The target is large ribosomal subunit protein uL30 from Sulfurisphaera tokodaii.

Target sequence: MTRLLGIIRIRGYAGTPWYIQDTLKMLRLPRRFNAMVYEDSSSIRGMLKIAEPYITWGELNEEGLKLLLTRLHTKIGNLKITDDILKSQLKIESYNLFVKKIMDGEIKLHKLDDYFKLPIRLHPPSGGFKGKINRPFSVKGEFGYRGEKINELIKRMV

Starting minibinder: PGHMSKKEQKAEIARLVKLLKKNIIALADYRVQLSDMIQAGDKSGKMQRKMKQTRRKIARTRKRIERLIEALEEFGPDPDLPIIRAFINS

Co-folded model of the target and the binder:
């Protein structure tokens, strides 16, 4: 079973060590509040560990993916996703099928940068962060792995 | 390094930085692979040999990174190199 990771950069690059900054660039997270979706792998999780103090991530569910997609725009025209765009550009019959194919790993969202603007740009979370951004989520902070609670954070950032 | 032109120094630093980045990513990947094997709990001889191989790759990569850090330090202080040392020893 392929698991999707939703990854959000929560700290800017001022003072960031260069090897972390380069890893964030490879993850396509050059700016604060950028988000990306990747399939879980040792390679991806290795890069997340390198950049951990600057990002938060977790297992993306269907609701979280749909929320992220509301912020996804076409590269040409800056349009939100519609069935017509999916049919014409990707030959995908519907939005629901698109979501299903991404969740199943058949479509890899990060490979669609010819069609859509990536990374996804999110708003700062409504109500602000609940913990300190310079402490791990596991000890009531914000950075690092948060499991399925990534979906709750996404909801506040769209 | 003190006998190199500025242009040669820049090229060598860029080469070493590129190698260092590659090895840091490889180390992090191997560490995750080992953690996954430990969490799986497979005690077979085949899995134990694979874990031993992965530990050896981690050790070699860590040593390679340390040598790359030492080579970069010859070109002057870089405050990020001690941070990288802390990462590879964690």
């Amino acid at each position: 079973m392929t698991r999707l990771l939703g990854i959000i950069r929560i700290r800017g690059y001022a003072g960031t060590p260069w090897y972390i900054q380069d890893t964030l660039k490879m993850l396509r997270l050059p700016r604060r509040f950028n988000a990306m979706v990747y399939e879980d792998s040792s390679s991806i999780r290795g890069m997340l560990k390198i950049a951990e103090p600057y990002i938060t991530w977790g297992e993306l569910n269907e609701e979280g993916l749909k929320l992220l997609l509301t912020r996804l725009h076409t590269k040409i025209g800056n349009l939100k996703i519609t069935d017509d765009i999916l049919k014409s550009q990707l030959k995908i019959e519907s939005y629901n099928l698109f979501v299903k194919k991404i969740m199943d790993g058949e479509i890899k969202l990060h490979k669609l940068d010819d069609y859509f603007k990536l990374p996804i740009r999110l708003h700062p979370p409504s109500g602000g962060f609940k913990g300190k951004i310079n402490r791990p989520f596991s000890v009531k902070g914000e950075f690092g792995y948060r499991g399925e609670k990534i979906n709750e954070l996404i909801k506040r950032m769209v | 390094p003190g006998h190199m032109s500025k242009k040669e120094q820049k090229a060598e630093i860029a080469r070493l930085v590129k190698l260092l980045k590659k090895n840091i990513i490889a180390l992090a990947d191997y560490r995750v692979q080992l953690s996954d094997m430990i969490q799986a709990g497979d005690k077979s001889g085949k899995m134990q040999r694979k874990m031993k191989q992965t530990r050896r790759k981690i050790a070699r990569t860590r040593k390679r990174i340390e040598r790359l850090i030492e080579a970069l330090e010859e070109f002057g202080p870089d405050p990020d190199l001690p941070i990288i040392r802390a990462f590879i020893n964690s």

None of these binders has been made or tested, so structures and outcomes alike are computed.

The first mutant of the binder is Gln33Asn + Asp78Leu. Gln33, on helix 1, grazes target Ser42, while Asp78, in a loop, hydrogen-bonds to target Trp18. Basically, the pair pushes predicted binding sharply downward. No reliable bound arrangement emerges, possibly because leucine cannot accept that hydrogen bond.

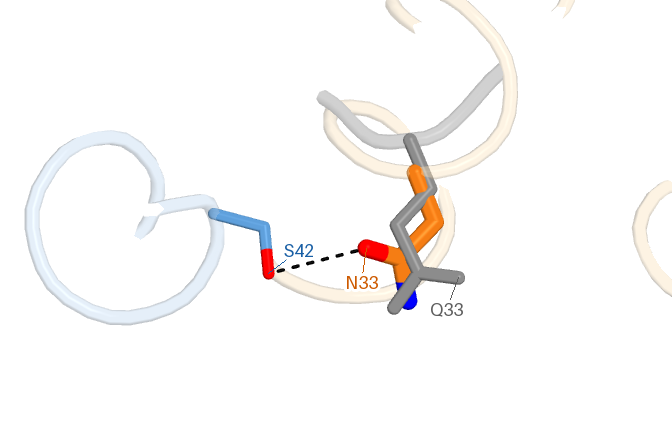
Gln33Asn beside target Ser42, with the old side chain gray, the new one orange and the target blue. Dashes in these pictures mark polar contacts in a single prediction; the text goes by what most predictions agree on, which may be fewer bonds.

Next is Ile24Met + Ala28Ser, both on helix 1. Ile24 rests against target Tyr19 and Ile50, and Ala28 against target Gly46 and Ile50. The likely effect is that modelled binding gets weaker. Serine adds a hydrogen bond to the target's Gly46 backbone, but methionine loses target Ile50. The new bond may not repay the disturbed hydrophobic packing.

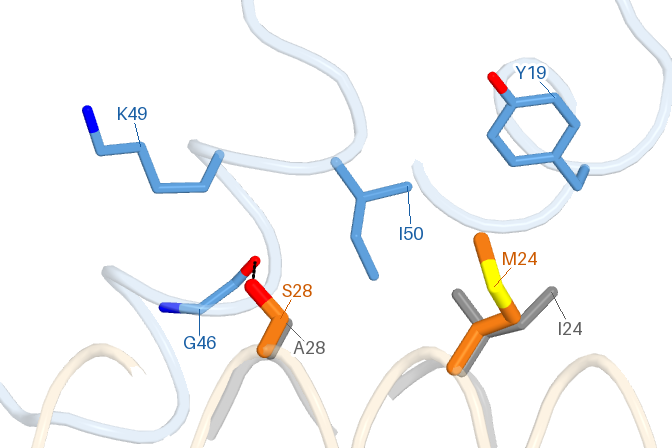
Ile24Met + Ala28Ser with target Tyr19, Gly46, Lys49 and Ile50.

Ala28Gln + Asp78Phe changes the alanine facing target Gly46 and the aspartate bonded to target Trp18. The prediction: a far worse binder. Its placement is uncertain, and either crowding by glutamine or the missing hydrogen bond could be responsible.

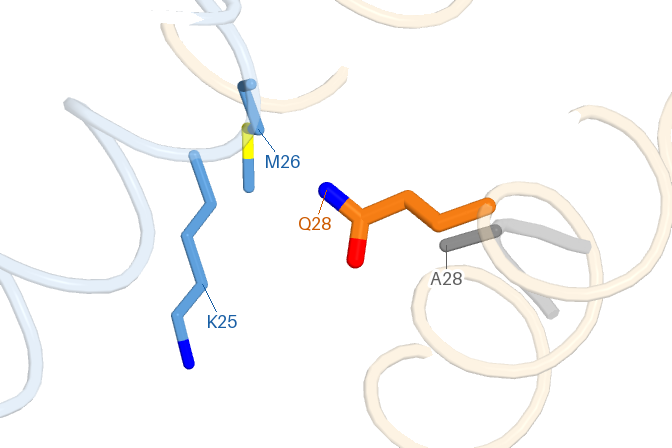
Ala28Gln with target Lys25 and Met26, the earlier binder overlaid on the new pose.

Ile24Ala + Phe87Gly shrinks two side chains that meet target Ile50, from helices 1 and 3. With these replacements, the binder is expected to bind far less readily. It finds no convincing position, plausibly because so much nonpolar surface is gone.

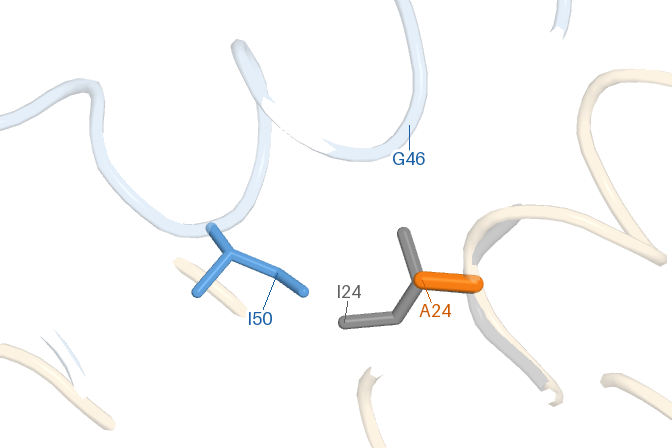
Ile24Ala with target Gly46 and Ile50, the earlier binder overlaid on the new pose.

Asp78Tyr + Asp80Val replaces both hydrogen-bond partners of target Trp18. Asp80, on helix 3, bonds to its backbone and also touches target Pro17. In this variant, predicted binding is much weaker than in the starting design. No dependable complex results, suggesting that one or both aspartates help position the binder.

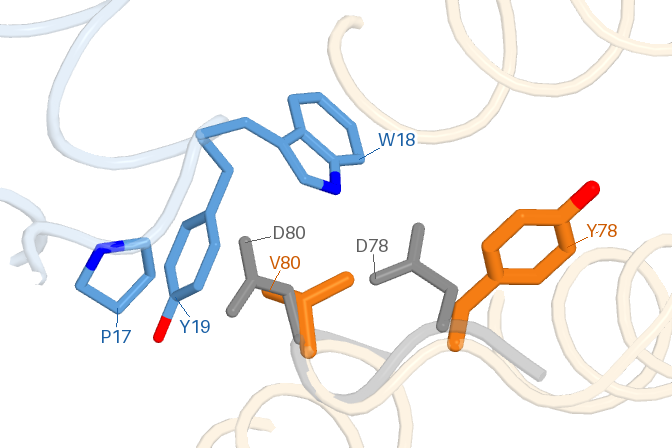
Asp78Tyr + Asp80Val with target Pro17, Trp18 and Tyr19.

Leu20Met + Ala28Tyr alters a helix 1 leucine lying against target Trp18, plus the alanine over target Gly46 and Ile50. Basically, this drives computed binding far downward. The binding geometry is unresolved, and a tyrosine ring probably cannot fit where a methyl group sat.

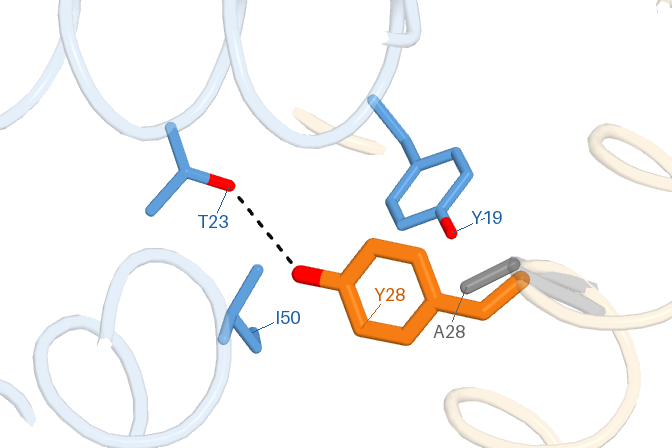
Ala28Tyr with target Tyr19, Thr23 and Ile50, the earlier binder overlaid on the new pose.

Now take Ile24Phe + Gln33Asn, where the isoleucine contacts target Tyr19 and Ile50 and the glutamine skims target Ser42. The expected effect is that binding gets much weaker. The binder sits differently, with Phe24 against target Trp18 and Tyr19 and Asn33 lacking a steady partner. The rigid ring may not fit the isoleucine's space.

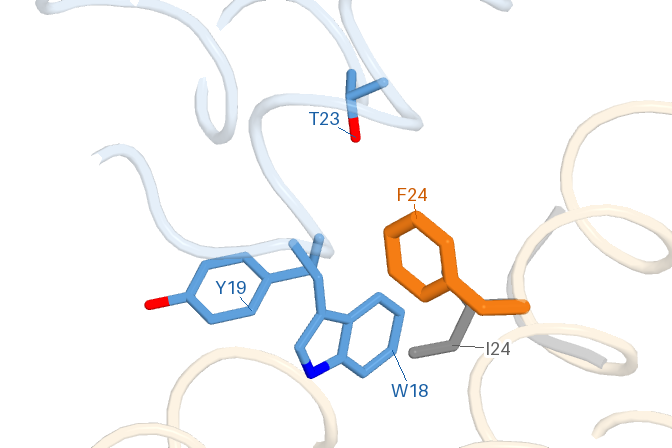
Ile24Phe with target Trp18, Tyr19 and Thr23, the earlier binder overlaid on the new pose.

Ile84Leu changes a helix 3 residue that leans on target Trp18 and Tyr19. The prediction: a far better binder, which becomes the best design so far. Leu84 touches only target Tyr19, and binder Ile83 loses its contact with that ring. These contacts do not explain the gain, though leucine generally suits a helix better than beta-branched isoleucine.

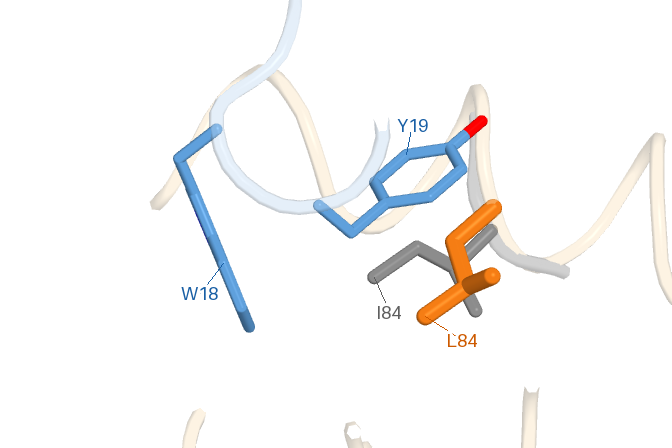
Ile84Leu with target Trp18 and Tyr19.

On that background comes Lys21Ile + Val32Ala, in helix 1. Lys21 lies along target Trp18 and forms a salt bridge with target Asp22, while Val32 meets target Ser42 and Arg45. So changed, the binder is predicted to bind less readily. Ile21 touches target Trp18, Tyr19 and Asp22 without the bridge, and Ala32 no longer reaches target Arg45. The pair does not reveal which loss matters.

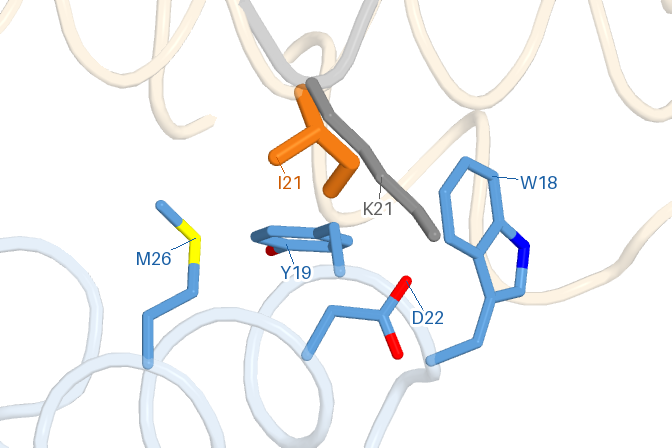
Lys21Ile with target Trp18, Tyr19, Asp22 and Met26.

Leu20Val + Ile25Tyr replaces the leucine on target Trp18 and a helix 1 isoleucine on target Met26 and Met47. In this variant, modelled binding is weaker than in the best design so far. Val20 still touches the tryptophan. Tyr25 hydrogen-bonds to target Asp22 and Thr23 but leaves Met26, and binder Ile24 loses target Ile50. The tyrosine may disrupt the nonpolar fit.

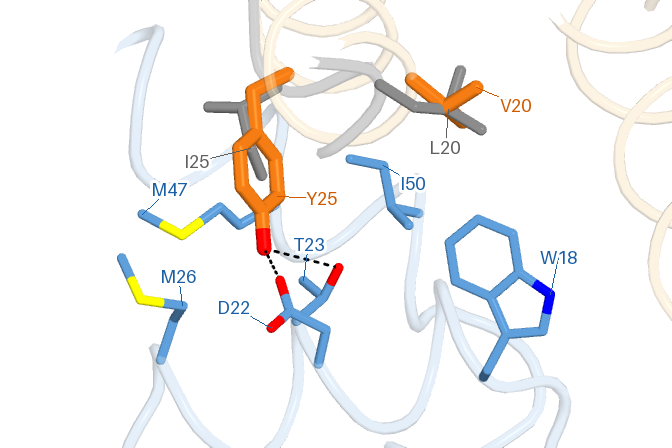
Leu20Val + Ile25Tyr with target Trp18, Asp22, Thr23, Met26, Met47 and Ile50.

Ala28Val + Leu81Gly changes the alanine against target Gly46 and Ile50, and a helix 3 leucine that only brushes target Trp18. Basically, these push predicted binding steeply downward. No trustworthy pose appears. Valine may be too bulky here, and glycine may loosen helix 3.

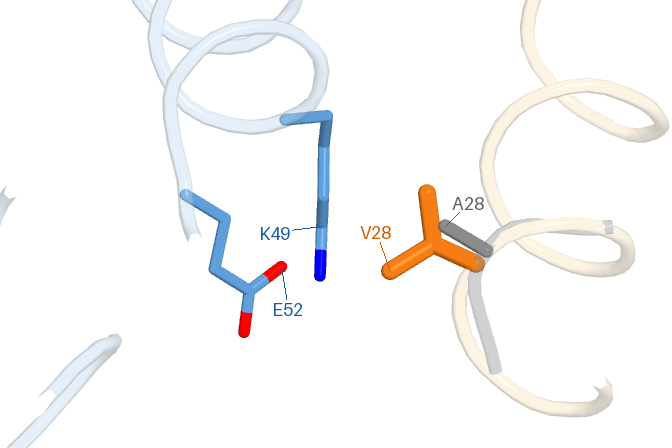
Ala28Val with target Lys49 and Glu52, the earlier binder overlaid on the new pose.

In Asp36Ala + Asp78Trp, the first aspartate forms a salt bridge from helix 1 to target Arg45, and the second bonds to target Trp18. The likely effect is that computed binding gets far weaker. The complex is poorly defined, perhaps because neither new side chain can stand in for a carboxylate.

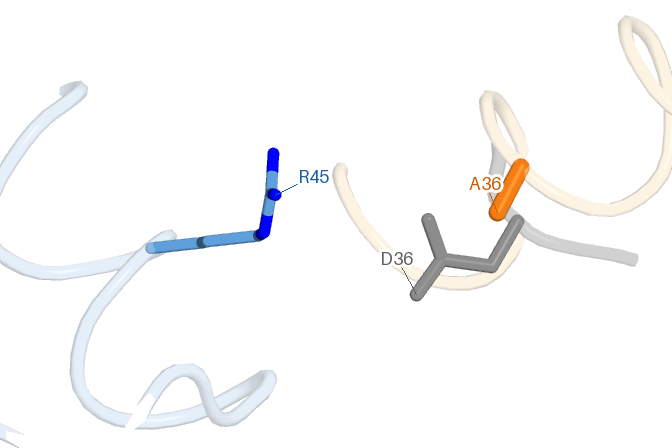
Asp36Ala with target Arg45.

Ala28Gln now comes alone, at the contact with target Gly46 and Ile50. The prediction: a much worse binder. This replacement suffices to leave the binder without a clear placement. Since glycine has no side chain, the helices probably approach too closely here to admit glutamine.

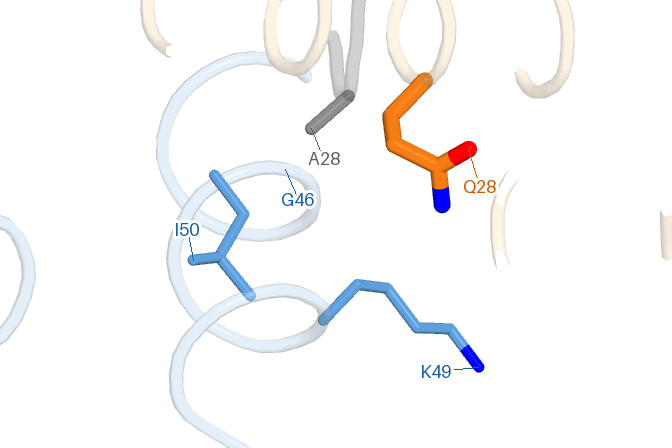
Ala28Gln with target Gly46, Lys49 and Ile50.

Val17Arg + Ile83Ser changes a helix 1 valine on target Trp18 and a helix 3 isoleucine now touching target Pro17. Carrying both, the binder is expected to bind slightly more readily, and both are kept. Arg17 stays on the tryptophan, although binder Lys21 leaves it. Ser83 and binder Leu84 gain hydrogen bonds to target Tyr19, some through backbone atoms. Satisfying the tyrosine's polar groups may account for the small gain.

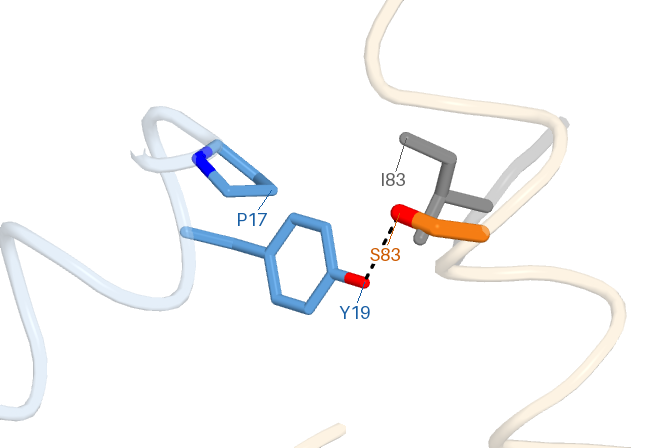
Ile83Ser with target Pro17 and Tyr19.

Arg17Ile + Asp36Tyr replaces that arginine on target Trp18 and the aspartate paired with target Arg45. In this variant, predicted binding is weaker than in the best design so far. Ile17 keeps the tryptophan contact, while Tyr36 bonds to target Asp40 and rests on Ser42. These contacts may be a poor substitute for the salt bridge.

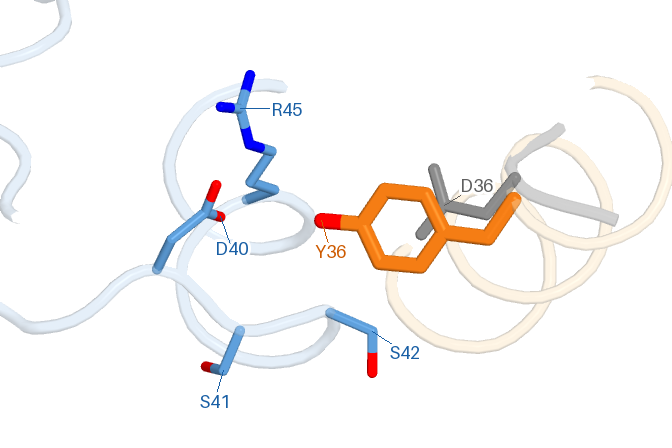
Asp36Tyr with target Asp40, Ser41, Ser42 and Arg45.

Next is Lys21Val + Ile24Leu. The lysine pairs with target Asp22 and touches Met26, and the isoleucine spans target Tyr19 and Ile50. Basically, the two nudge predicted binding upward, and both are carried forward. Val21 trades the salt bridge for packing against target Trp18, Tyr19 and Asp22, Leu24 keeps both partners, and Leu72 on binder helix 2 reaches target Trp18. Better cover for the aromatic rings may offset the lost charge pair.

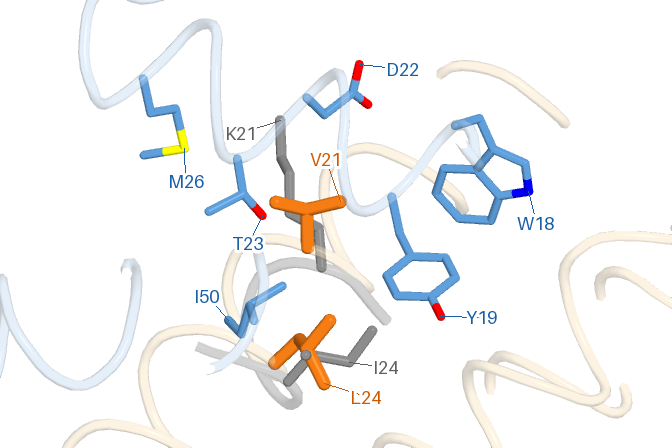
Lys21Val + Ile24Leu with target Trp18, Tyr19, Asp22, Thr23, Met26 and Ile50.

Leu20Ala + Arg62Lys alters the leucine on target Trp18 and a helix 2 arginine with no lasting target contact. The expected effect is that binding gets neither stronger nor weaker, so neither is kept. Ala20 still touches the tryptophan, now joined by binder Leu84, and Lys62 stays unengaged. Position 20 seems not to need bulk.

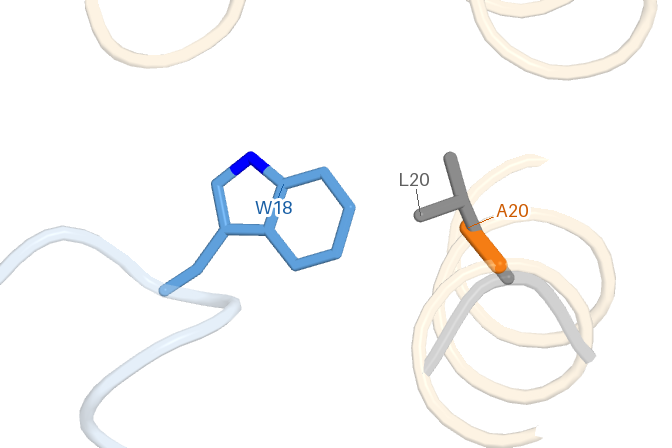
Leu20Ala with target Trp18.

In Asp29Leu + Gln33Gly, both on helix 1, the aspartate hydrogen-bonds to target Ser42 and touches Ser43, while the glutamine scarcely reaches target Ser42. The prediction: essentially no change in binding, and the pair is dropped. Leu29 rests against target Ser42 without the hydrogen bond, suggesting that this bond is dispensable.

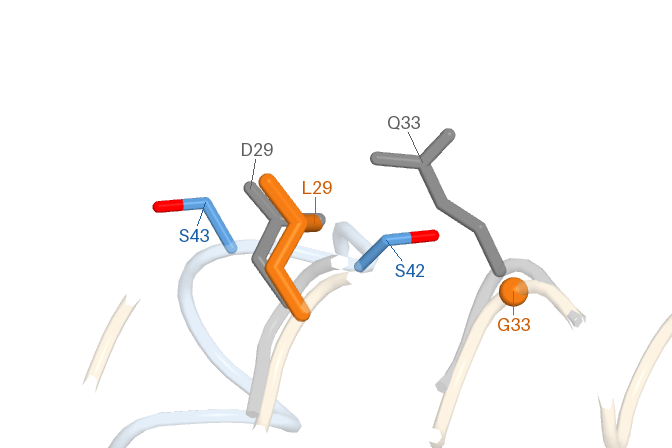
Asp29Leu + Gln33Gly with target Ser42 and Ser43.

Val21Ser + Leu84Phe changes the valine against target Trp18, Tyr19 and Asp22, and the leucine on target Tyr19. Thus altered, the binder is modelled to bind about as before, and neither replacement is retained. Ser21 leaves the rings and hydrogen-bonds to target Asp22, which also gains a salt bridge from binder Lys18. Phe84 covers both rings, so gains and losses may cancel.

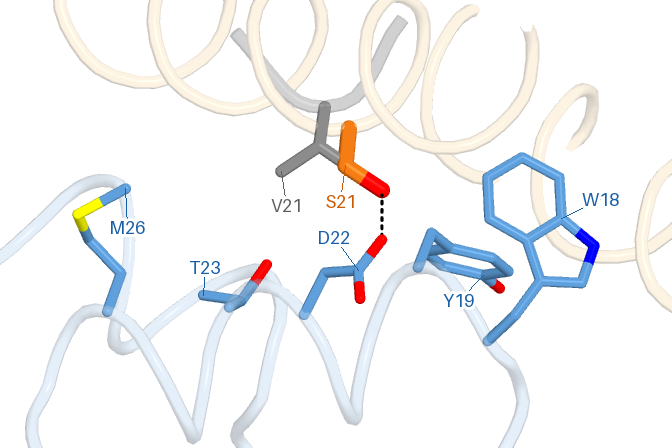
Val21Ser with target Trp18, Tyr19, Asp22, Thr23 and Met26.

The best design overall carries Val17Arg + Lys21Val + Ile24Leu + Ile83Ser + Ile84Leu. It is predicted to bind far better than the start, through a confidently modelled interface.

Final sequence: PGHMSKKEQKAEIARLRKLLVKNLIALADYRVQLSDMIQAGDKSGKMQRKMKQTRRKIARTRKRIERLIEALEEFGPDPDLPSLRAFINS

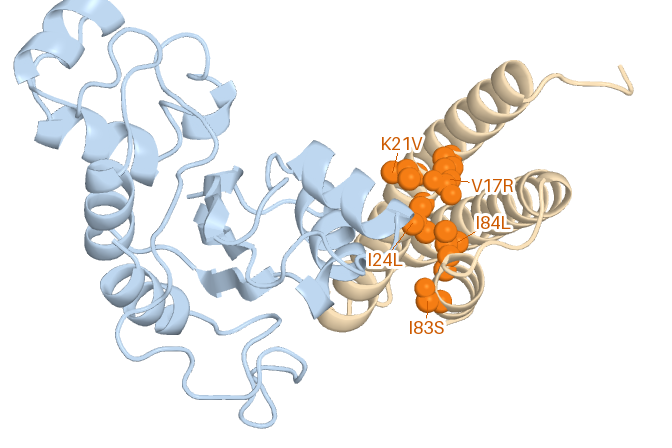
The whole final complex, with the target pale blue, the binder pale orange and side chains that differ from the start as orange spheres.

The predictions favor a binder that surrounds target Trp18 and Tyr19 with both packing and hydrogen bonds. On the binder, leucine rather than isoleucine at 84 is the clearest gain. Arg17 with Ser83, and Val21 with Leu24, help slightly as pairs. Asp78 and Asp80 appear worth keeping for their bonds to target Trp18, as does Asp36 opposite target Arg45, although none is replaced alone.

Against target Met26, Gly46, Met47 and Ile50, the predictions favor a close nonpolar fit: alanine at binder position 28, branched aliphatic side chains at 24 and 25, and probably Phe87, with Val32 nearby. Binder positions 20, 21 and 29 look more tolerant. The firmest warning is against enlarging Ala28. Paired replacements also argue against aromatic rings at 24 or 25, and against stripping away the side chains that cover target Ile50.